The surface covered by this nanobody was a patch of β-strands and adjoining loops on a bacterial deoxyuridine 5'-triphosphate nucleotidohydrolase, with hydrophobic and charged side chains lying close together.

Target sequence: MNADKIMIELKIKLLDESLAMPRYQHEGDAGLDLPSRIDFTLEPGERATIPTGIAVAIPRGYAGFVLIRSGLAARHGISCVNSPGLIDADYRGEIAVIMINTDKREPLHIHRGDRIAQLVIQKVEEATLLRVKELDETARGEGGFGSTGRAS

Starting nanobody: QVQLVESGGGLVQAGGSLRLSCAASGRNLSKYSFGWFRQAQGKEREFVATILAYDGSTYYTNSVKGRFTISRDDATNTVYLQMNSLKPEDTAIYYCAALLVGGGYGAREPEIYDYWGQGTQVTVSS

Computed backbone of the complex, before any changes:
């Protein structure tokens, strides 16, 4: 399968030129690492908006998704409040990570330049909306929230 | 938890000046960026100015650039908005807001601010 391996062009503006250019760490990585622009201590239960010093121009038909790195989530209980963060194609502002420390006791010490999140660029569809009075019936029906996998 | 109290609003003639104050109280105030927003009758709340926590950078909406100045005094935990050359279009309720840290460009959106004052009315007569 010679899938159309089309590399999109992602224009990046460095709002803080003293930070390193972000990059994919390994070949095949889905996400581009995002740094913290600042030193900051995120106390247990605290929510803060951490600037990255980066703005991007995402092509039309694509969106950016901001995700917390799995190591921060697993070892430190860090999450992204708007998980994932959504960056629209027309957004030109600084990318910021809305972090929350869900650990009950330990603060997270963020140092300037630390990789705190990742940006995934993904093709997205714009749906044409059709208002209807009825939806087609399916086996799942209106059974969301574990209706087919209900534990008992 | 941050509490914000605005003052300094009032009635002023076009071309005049006012200085708004926002008294902040709470913990770790130096970690907060502060913004001024305004809401005219029948309109949505709009960004006016912000001053960032980590480097003191200031940003302004285009219609107030050169006329308004945001500043902060960390000794008194007070944020100011100096408004010069006032126009009738500046008439609005002015709100002080606080955001724990925050990016420069992103600090323009009212939805990301965690704490808000009750507002102070500014009325500019022609």
């Amino acid at each position: 399968m010679n899938a159309d391996k089309i590399m999109i062009e992602l224009k990046i503006k460095l709002l803080d030129e003293s930070l390193a250019m972000p990059r994919y760490q390994h070949e095949g990585d889905a996400g581009l690492d995002l740094p913290s622009r600042i030193d900051f201590t995120l106390e247990p239960g605290e929510r803060a908006t951490i600037p990255t010093g980066i703005a991007v121009a995402i092509p039309r038909g694509y969106a950016g998704f901001v995700l917390i790195r799995s190591g921060l989530a697993a070892r430190h209980g860090i999450s992204c409040v708007n998980s994932p963060g959504l960056i629209d194609a027309d957004y030109r502002g600084e990318i910021a990570v809305i972090m929350i420390n869900t650990d009950k006791r330990e603060p997270l010490h963020i140092h300037r330049g630390d990789r705190i999140a990742q940006l995934v660029i993904q093709k997205v569809e714009e749906a044409t909306l059709l208002r209807v009075k009825e939806l087609d019936e399916t086996a799942r029906g209106e059974g969301g929230f574990g209706s087919t996998g209900r534990a008992s | 938890q941050v509490q914000l109290v605005e003052s300094g609003g009032g009635l002023v003639q076009a071309g005049g000046s006012l200085r708004l104050s926002c008294a902040a109280s709470g913990r770790n105030l130096s970690k907060y960026s502060f913004g001024w927003f305004r809401q005219a009758q029948g309109k949505e709340r709009e960004f006016v100015a912000t001053i960032l926590a980590y480097d003191g950078s200031t940003y302004y909406t285009n219609s107030v650039k050169g006329r308004f100045t945001i500043s902060r005094d960390d000794a008194t935990n007070t944020v100011y908005l100096q408004m010069n050359s006032l126009k009738p279009e500046d008439t609005a309720i002015y709100y002080c807001a606080a955001l724990l840290v925050g990016g420069g460009y992103g600090a323009r959106e009212p939805e990301i601010y965690d704490y808000w004052g009750q507002g102070t009315q500014v009325t500019v007569s022609s």

Numbering runs sequentially along each chain and follows no antibody scheme. All structures and binding effects here were model predictions, and experiments might show otherwise. Each mutant was built on, and compared with, the best design so far, called the template. The starting nanobody was the first template, and it had no reliably predicted position on the target.

## Mutant 1

G102D and G104Y put an acid and an aromatic ring in place of two CDR3 glycines, neither of which had known contacts. The mutant underperformed the template in silico. Its placement was also uncertain, so no contact could explain the result.

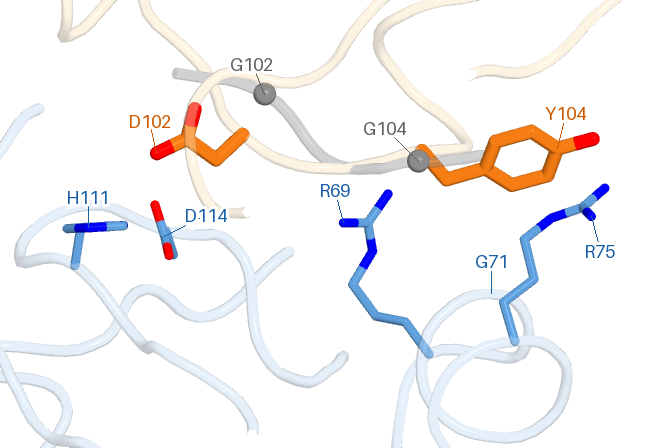
G102D and G104Y near target Arg69, Arg75 and His111, with the old binder overlaid on the new pose, old side chains gray, new ones orange and target residues blue. Only one of the repeated predictions is pictured each time, with dashes for its possible hydrogen bonds; a bond that most other predictions lack is treated as absent in the text.

## Mutant 2

Y54R made a CDR2 tyrosine positively charged, and L100P constrained the CDR3 backbone. Neither old residue had an established partner. In silico, the pair underperformed, and the binding mode stayed unresolved.

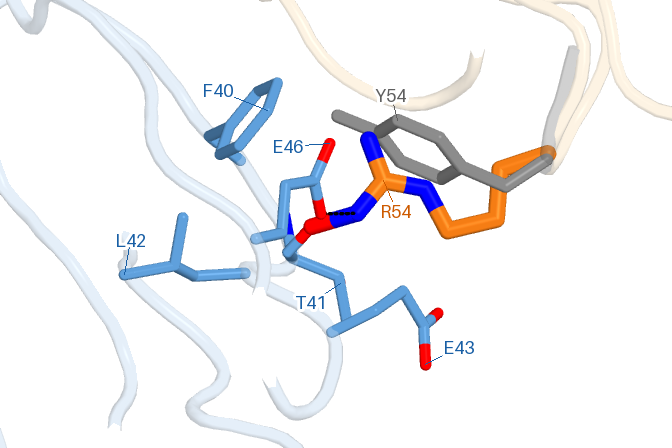
Y54R near target Phe40, Glu43 and Glu46, with the old binder overlaid on the new pose.

## Mutant 3

L100V, G102D and Y105F shortened a leucine, added an acid and removed a hydroxyl, all at CDR3 positions with undefined contacts. This combination underperformed in silico and yielded no interface to interpret.

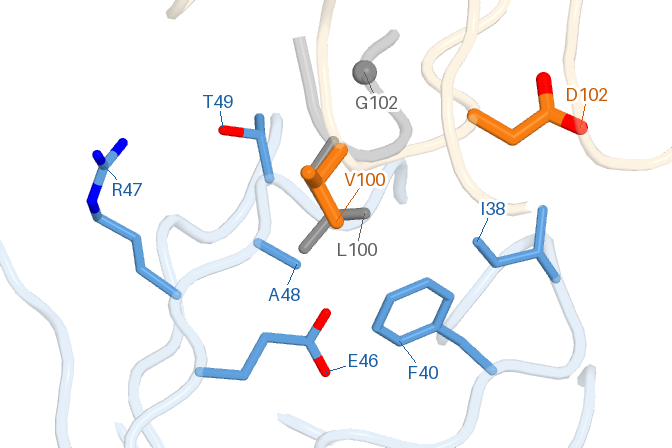
L100V and G102D beside target Phe40, Glu46 and Thr49.

## Mutant 4

G102W and Y105F placed tryptophan and phenylalanine in CDR3, where the old residues had no known partners. The result underperformed in silico. Aromatic rings can bury much surface, but no dependable pose showed these doing so.

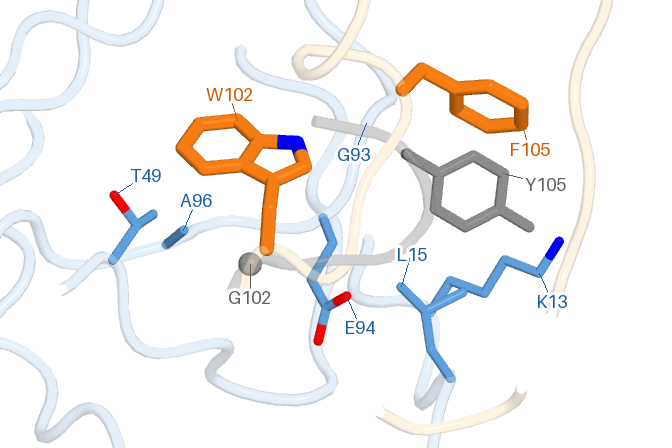
Y105F and G102W beside target Leu15, Thr49 and Glu94.

## Mutant 5

Y54A removed a CDR2 ring, while V101P and G106L restricted CDR3; none of the old residues had assigned contacts. Together they underperformed in silico, for reasons the uncertain placement left open.

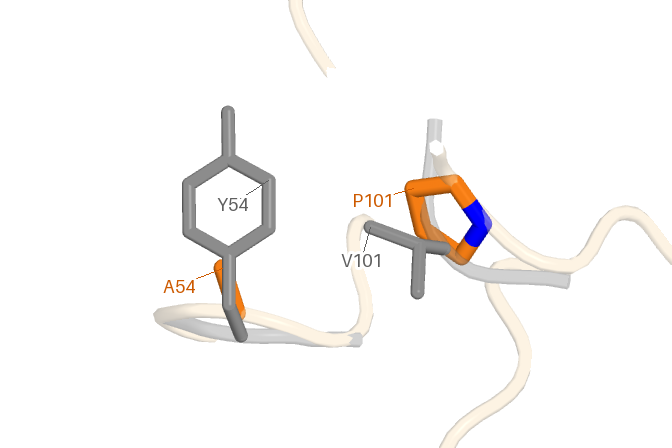
V101P and Y54A, with the old binder overlaid on the new pose and no target residue near enough to draw.

## Mutant 6

L100F and G104K brought a ring and a positive charge to CDR3 positions with unknown partners. Compared with the template, the mutant underperformed in silico, again without a trustworthy pose.

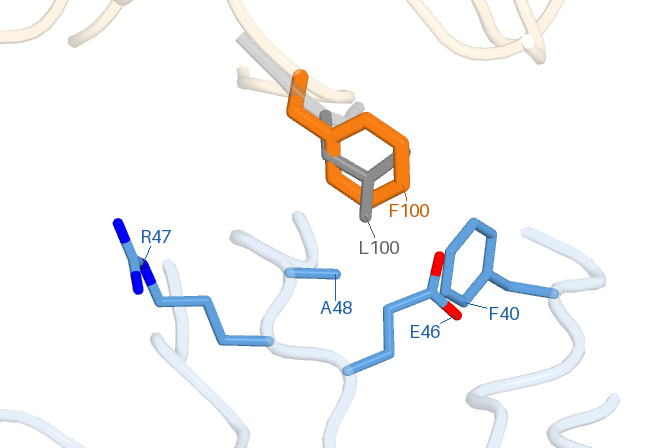
L100F beside target Phe40, Glu46 and Ala48.

## Mutant 7

L100D and D114N effectively moved a negative charge from the end of CDR3 toward its start. What Leu100 and Asp114 touched was unknown. The exchange underperformed in silico and left the interface undefined.

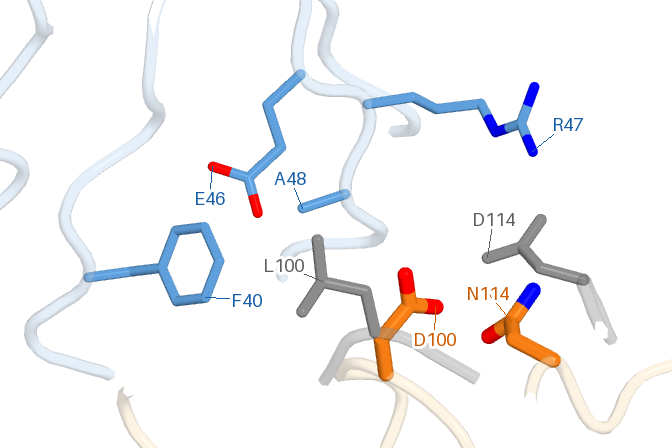
L100D and D114N beside target Phe40, Glu46 and Arg47.

## Mutant 8

L100W and G102N enlarged two CDR3 residues that lacked established contacts. This design underperformed in silico, and neither new side chain could be placed reliably against the target.

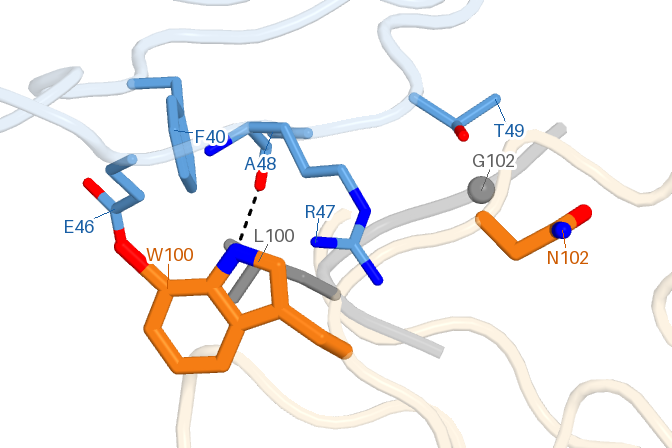
L100W and G102N beside target Phe40, Arg47 and Thr49.

## Mutant 9

L100T and G102H offered polar side chains at the same two positions, whose partners remained unknown. In silico, they underperformed the original leucine and glycine, with no credible pose to show why.

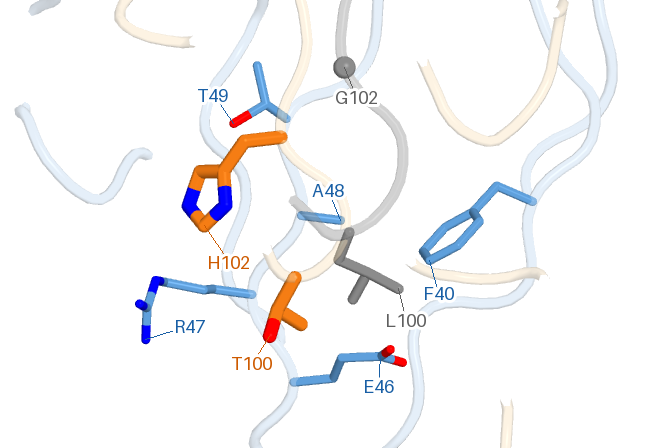
L100T and G102H beside target Phe40, Glu46 and Thr49.

## Mutant 10

G104K and Y105F added a charge and removed a hydroxyl at neighboring CDR3 positions without defined contacts. The pairing underperformed in silico, and its orientation on the target stayed doubtful.

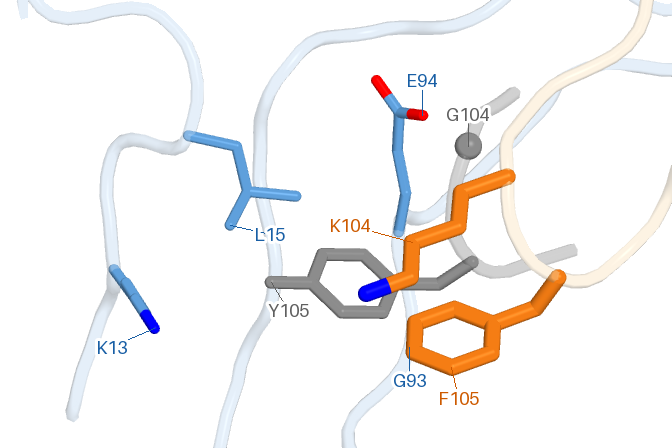
Y105F and G104K beside target Lys13, Leu15 and Glu94.

## Mutant 11

Y54D made CDR2 more acidic, while V101I and G103F added hydrophobic bulk to CDR3. None of the old residues had known partners. The mutant underperformed in silico with no settled pose, leaving the starting sequence as the template.

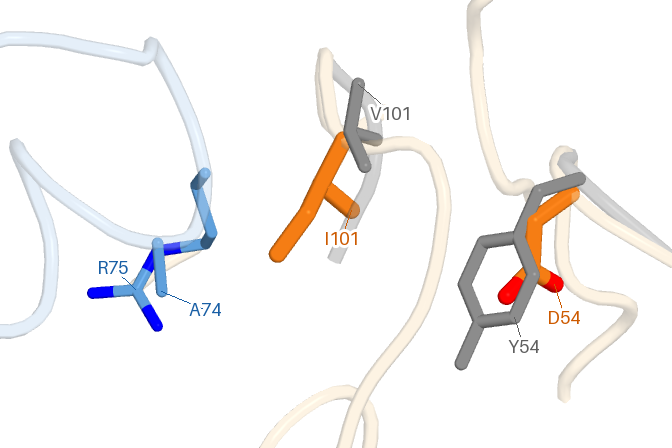
V101I and Y54D near target Ala74 and Arg75, with the old binder overlaid on the new pose.

## Mutant 12

N28K added a positive charge to CDR1, and V101A trimmed a CDR3 side chain; neither old residue had assigned contacts. This mutant outperformed the template in silico and replaced it.

A credible pose now emerged, in which Lys28 formed a salt bridge with target Glu43 and Ala101 rested against target Phe40. The lysine plausibly complemented an acidic patch, while the small alanine may have let CDR3 approach more closely. Their separate contributions were not tested.

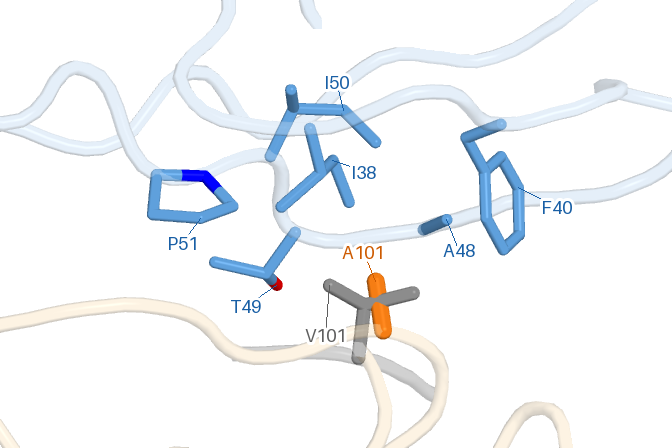
V101A beside target Ile38, Phe40 and Thr49.

## Mutant 13

K31S in CDR1 was combined with L100N and G104S in CDR3. Lys31 had lain against target Phe40, hydrogen-bonded to the Thr41 backbone and paired with Glu46. Leu100 had packed against target Phe40, Glu46 and Ala48, while Gly104 grazed Pro51 and Glu94. The trio outperformed in silico and was carried forward.

Ser31 kept the Phe40 contact, and binder Lys28 left Glu43 to take over the bonds to Thr41 and Glu46. Asn100 still touched Phe40 and Ala48, but also hydrogen-bonded to Glu46 and the Arg47 backbone, and its own backbone paired with that of Thr49. Ser104 bonded to Glu94 through both backbone and side chain. Small polar residues apparently suited these exposed strands and the nearby acids, though no single substitution could be credited.

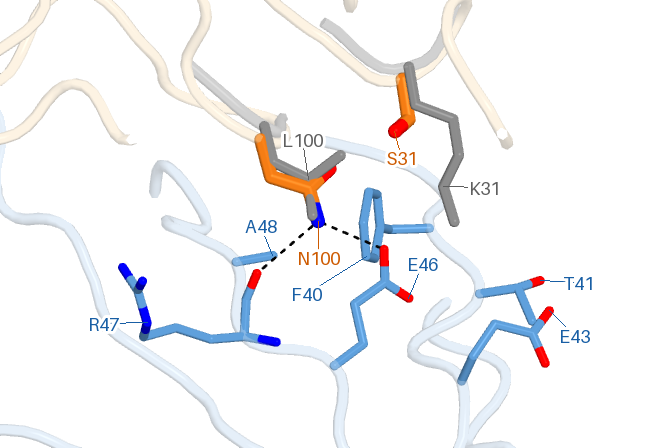
L100N and K31S beside target Phe40, Thr41, Glu46 and Arg47.

## Mutant 14

K28T shortened the lysine that reached target Thr41 and Glu46. G102L added a side chain to the glycine whose backbone bonded with that of target Thr49. In silico, the mutant underperformed by a wide margin.

The pose became unreliable again. Threonine could not supply the salt bridge, and leucine may have crowded the backbone pairing; either could have been responsible.

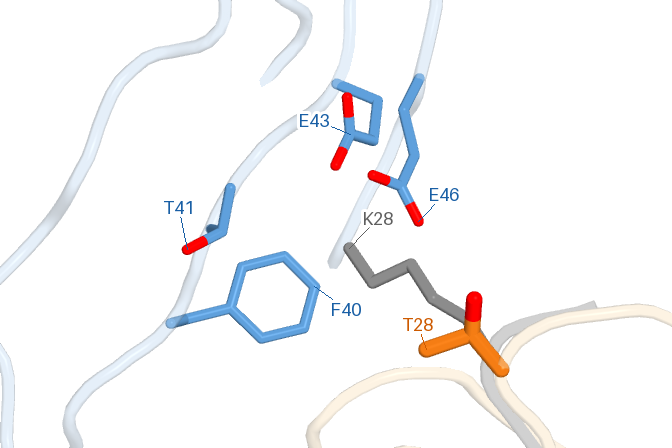
K28T beside target Thr41, Glu43 and Glu46.

## Mutant 15

Y54L, G102A and G103S came together. Tyr54 had hydrogen-bonded to target Asp16 and Arg37 and packed against Arg37 and Ile38. Gly102 had paired with the Thr49 backbone, and Gly103 had brushed Pro51 and Glu94. The set underperformed the template heavily in silico.

Leu54 preserved the packing but lost the hydrogen bonds, and Ser103 gained nothing. Ala102 merely skimmed Thr49 and Pro51, without the backbone bond. Even a methyl group may have been too much there, although losing the tyrosine hydroxyl could also explain the decline.

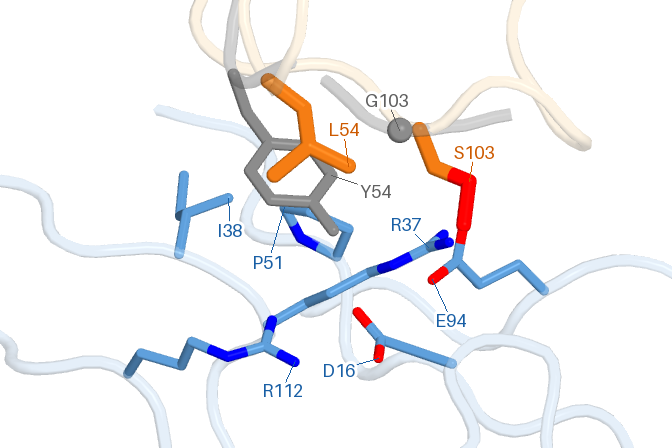
Y54L and G103S beside target Asp16, Arg37, Ile38 and Glu94.

## Mutant 16

N100M replaced the asparagine bonded to target Glu46, Arg47 and Thr49, while G102Q replaced the glycine also paired with Thr49. The mutant underperformed severely in silico.

No dependable pose remained. Methionine lacked asparagine's hydrogen-bonding amide, and glutamine probably demanded more room than was available. Every mutant that replaced Gly102 had fared worse, though always with other substitutions present.

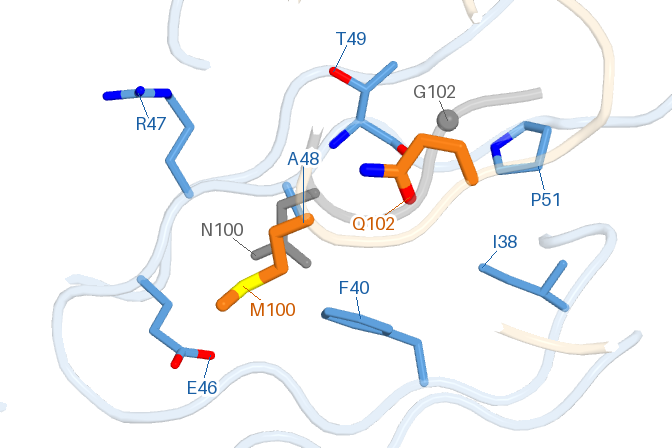
N100M and G102Q beside target Phe40, Glu46, Arg47 and Thr49.

## Mutant 17

I112L and D114S altered the end of CDR3. Ile112 had made no consistent target contact, whereas binder Asp114 had formed a salt bridge with target Arg47. This pair outperformed in silico and became the template.

Leu112 also had no stable partner, Ser114 only grazed Arg47, and binder Ser104 lost its side-chain bond to Glu94. The contacts did not explain the gain, but the salt bridge appeared dispensable.

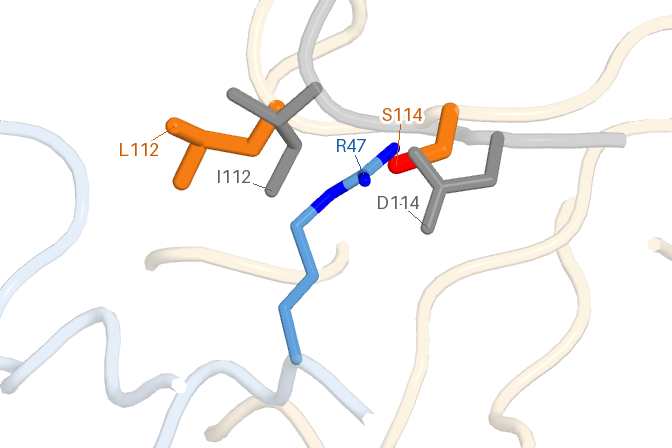
D114S and I112L beside target Arg47.

## Mutant 18

Y105F, G106S and R108G changed the middle of CDR3. Tyr105 had lain against target Gly93 and Glu94, while Gly106 and Arg108 had no lasting contacts. In silico, the mutant outperformed the template by a large margin and was kept.

Phe105 nestled among target Thr49, Pro51, Glu94 and Ala96, and binder Ser104 regained its side-chain bond to Glu94. Without a hydroxyl, the ring may have settled more easily onto this partly hydrophobic patch. Ser106 and Gly108 made no consistent contacts but could have reshaped the loop. Y105F had also appeared in underperforming mutants 3, 4 and 10, so any benefit probably depended on the surrounding sequence.

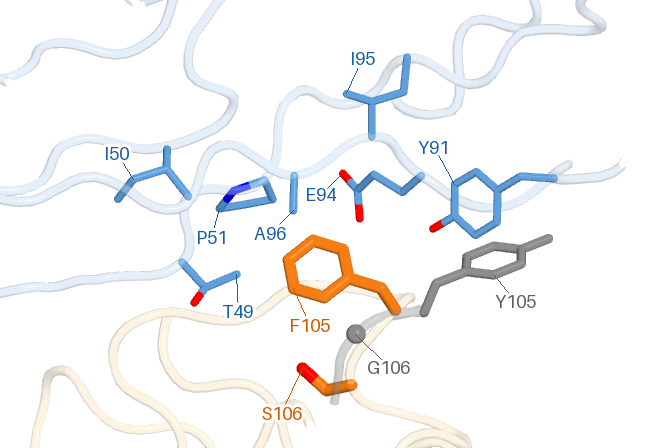
Y105F and G106S beside target Thr49, Pro51, Glu94 and Ala96.

## The final design and its target

Mutant 18 was the best design overall. It far outperformed the starting nanobody in silico and had a confidently predicted interface, carrying N28K, K31S, L100N, V101A, G104S, Y105F, G106S, R108G, I112L and D114S.

Final nanobody: QVQLVESGGGLVQAGGSLRLSCAASGRKLSSYSFGWFRQAQGKEREFVATILAYDGSTYYTNSVKGRFTISRDDATNTVYLQMNSLKPEDTAIYYCAALNAGGSFSAGEPELYSYWGQGTQVTVSS

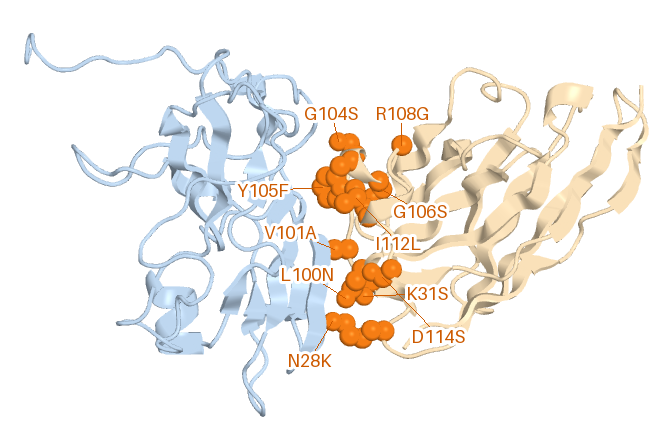
The whole final complex, with the target pale blue, the binder pale orange and side chains that differ from the start as orange spheres.

The predictions favored a CDR3 lying close along the target strand around Thr49. That meant asparagine at binder position 100 for hydrogen bonds, alanine at 101 against target Phe40, and glycine at 102 for backbone pairing. Further along, they favored serine at 104 for target Glu94 and phenylalanine at 105 for the patch around Pro51 and Ala96. Outside CDR3, they favored lysine at 28 for target Thr41 and Glu46, a compact serine at 31 beside Phe40, and tyrosine at 54 against Arg37 and Ile38.

Since substitutions always came in groups, each preference remained an inference. The changes the predictions suggested avoiding were any side chain at binder position 102, added bulk at 100 or 101, and loss of the charge at 28 or the tyrosine at 54.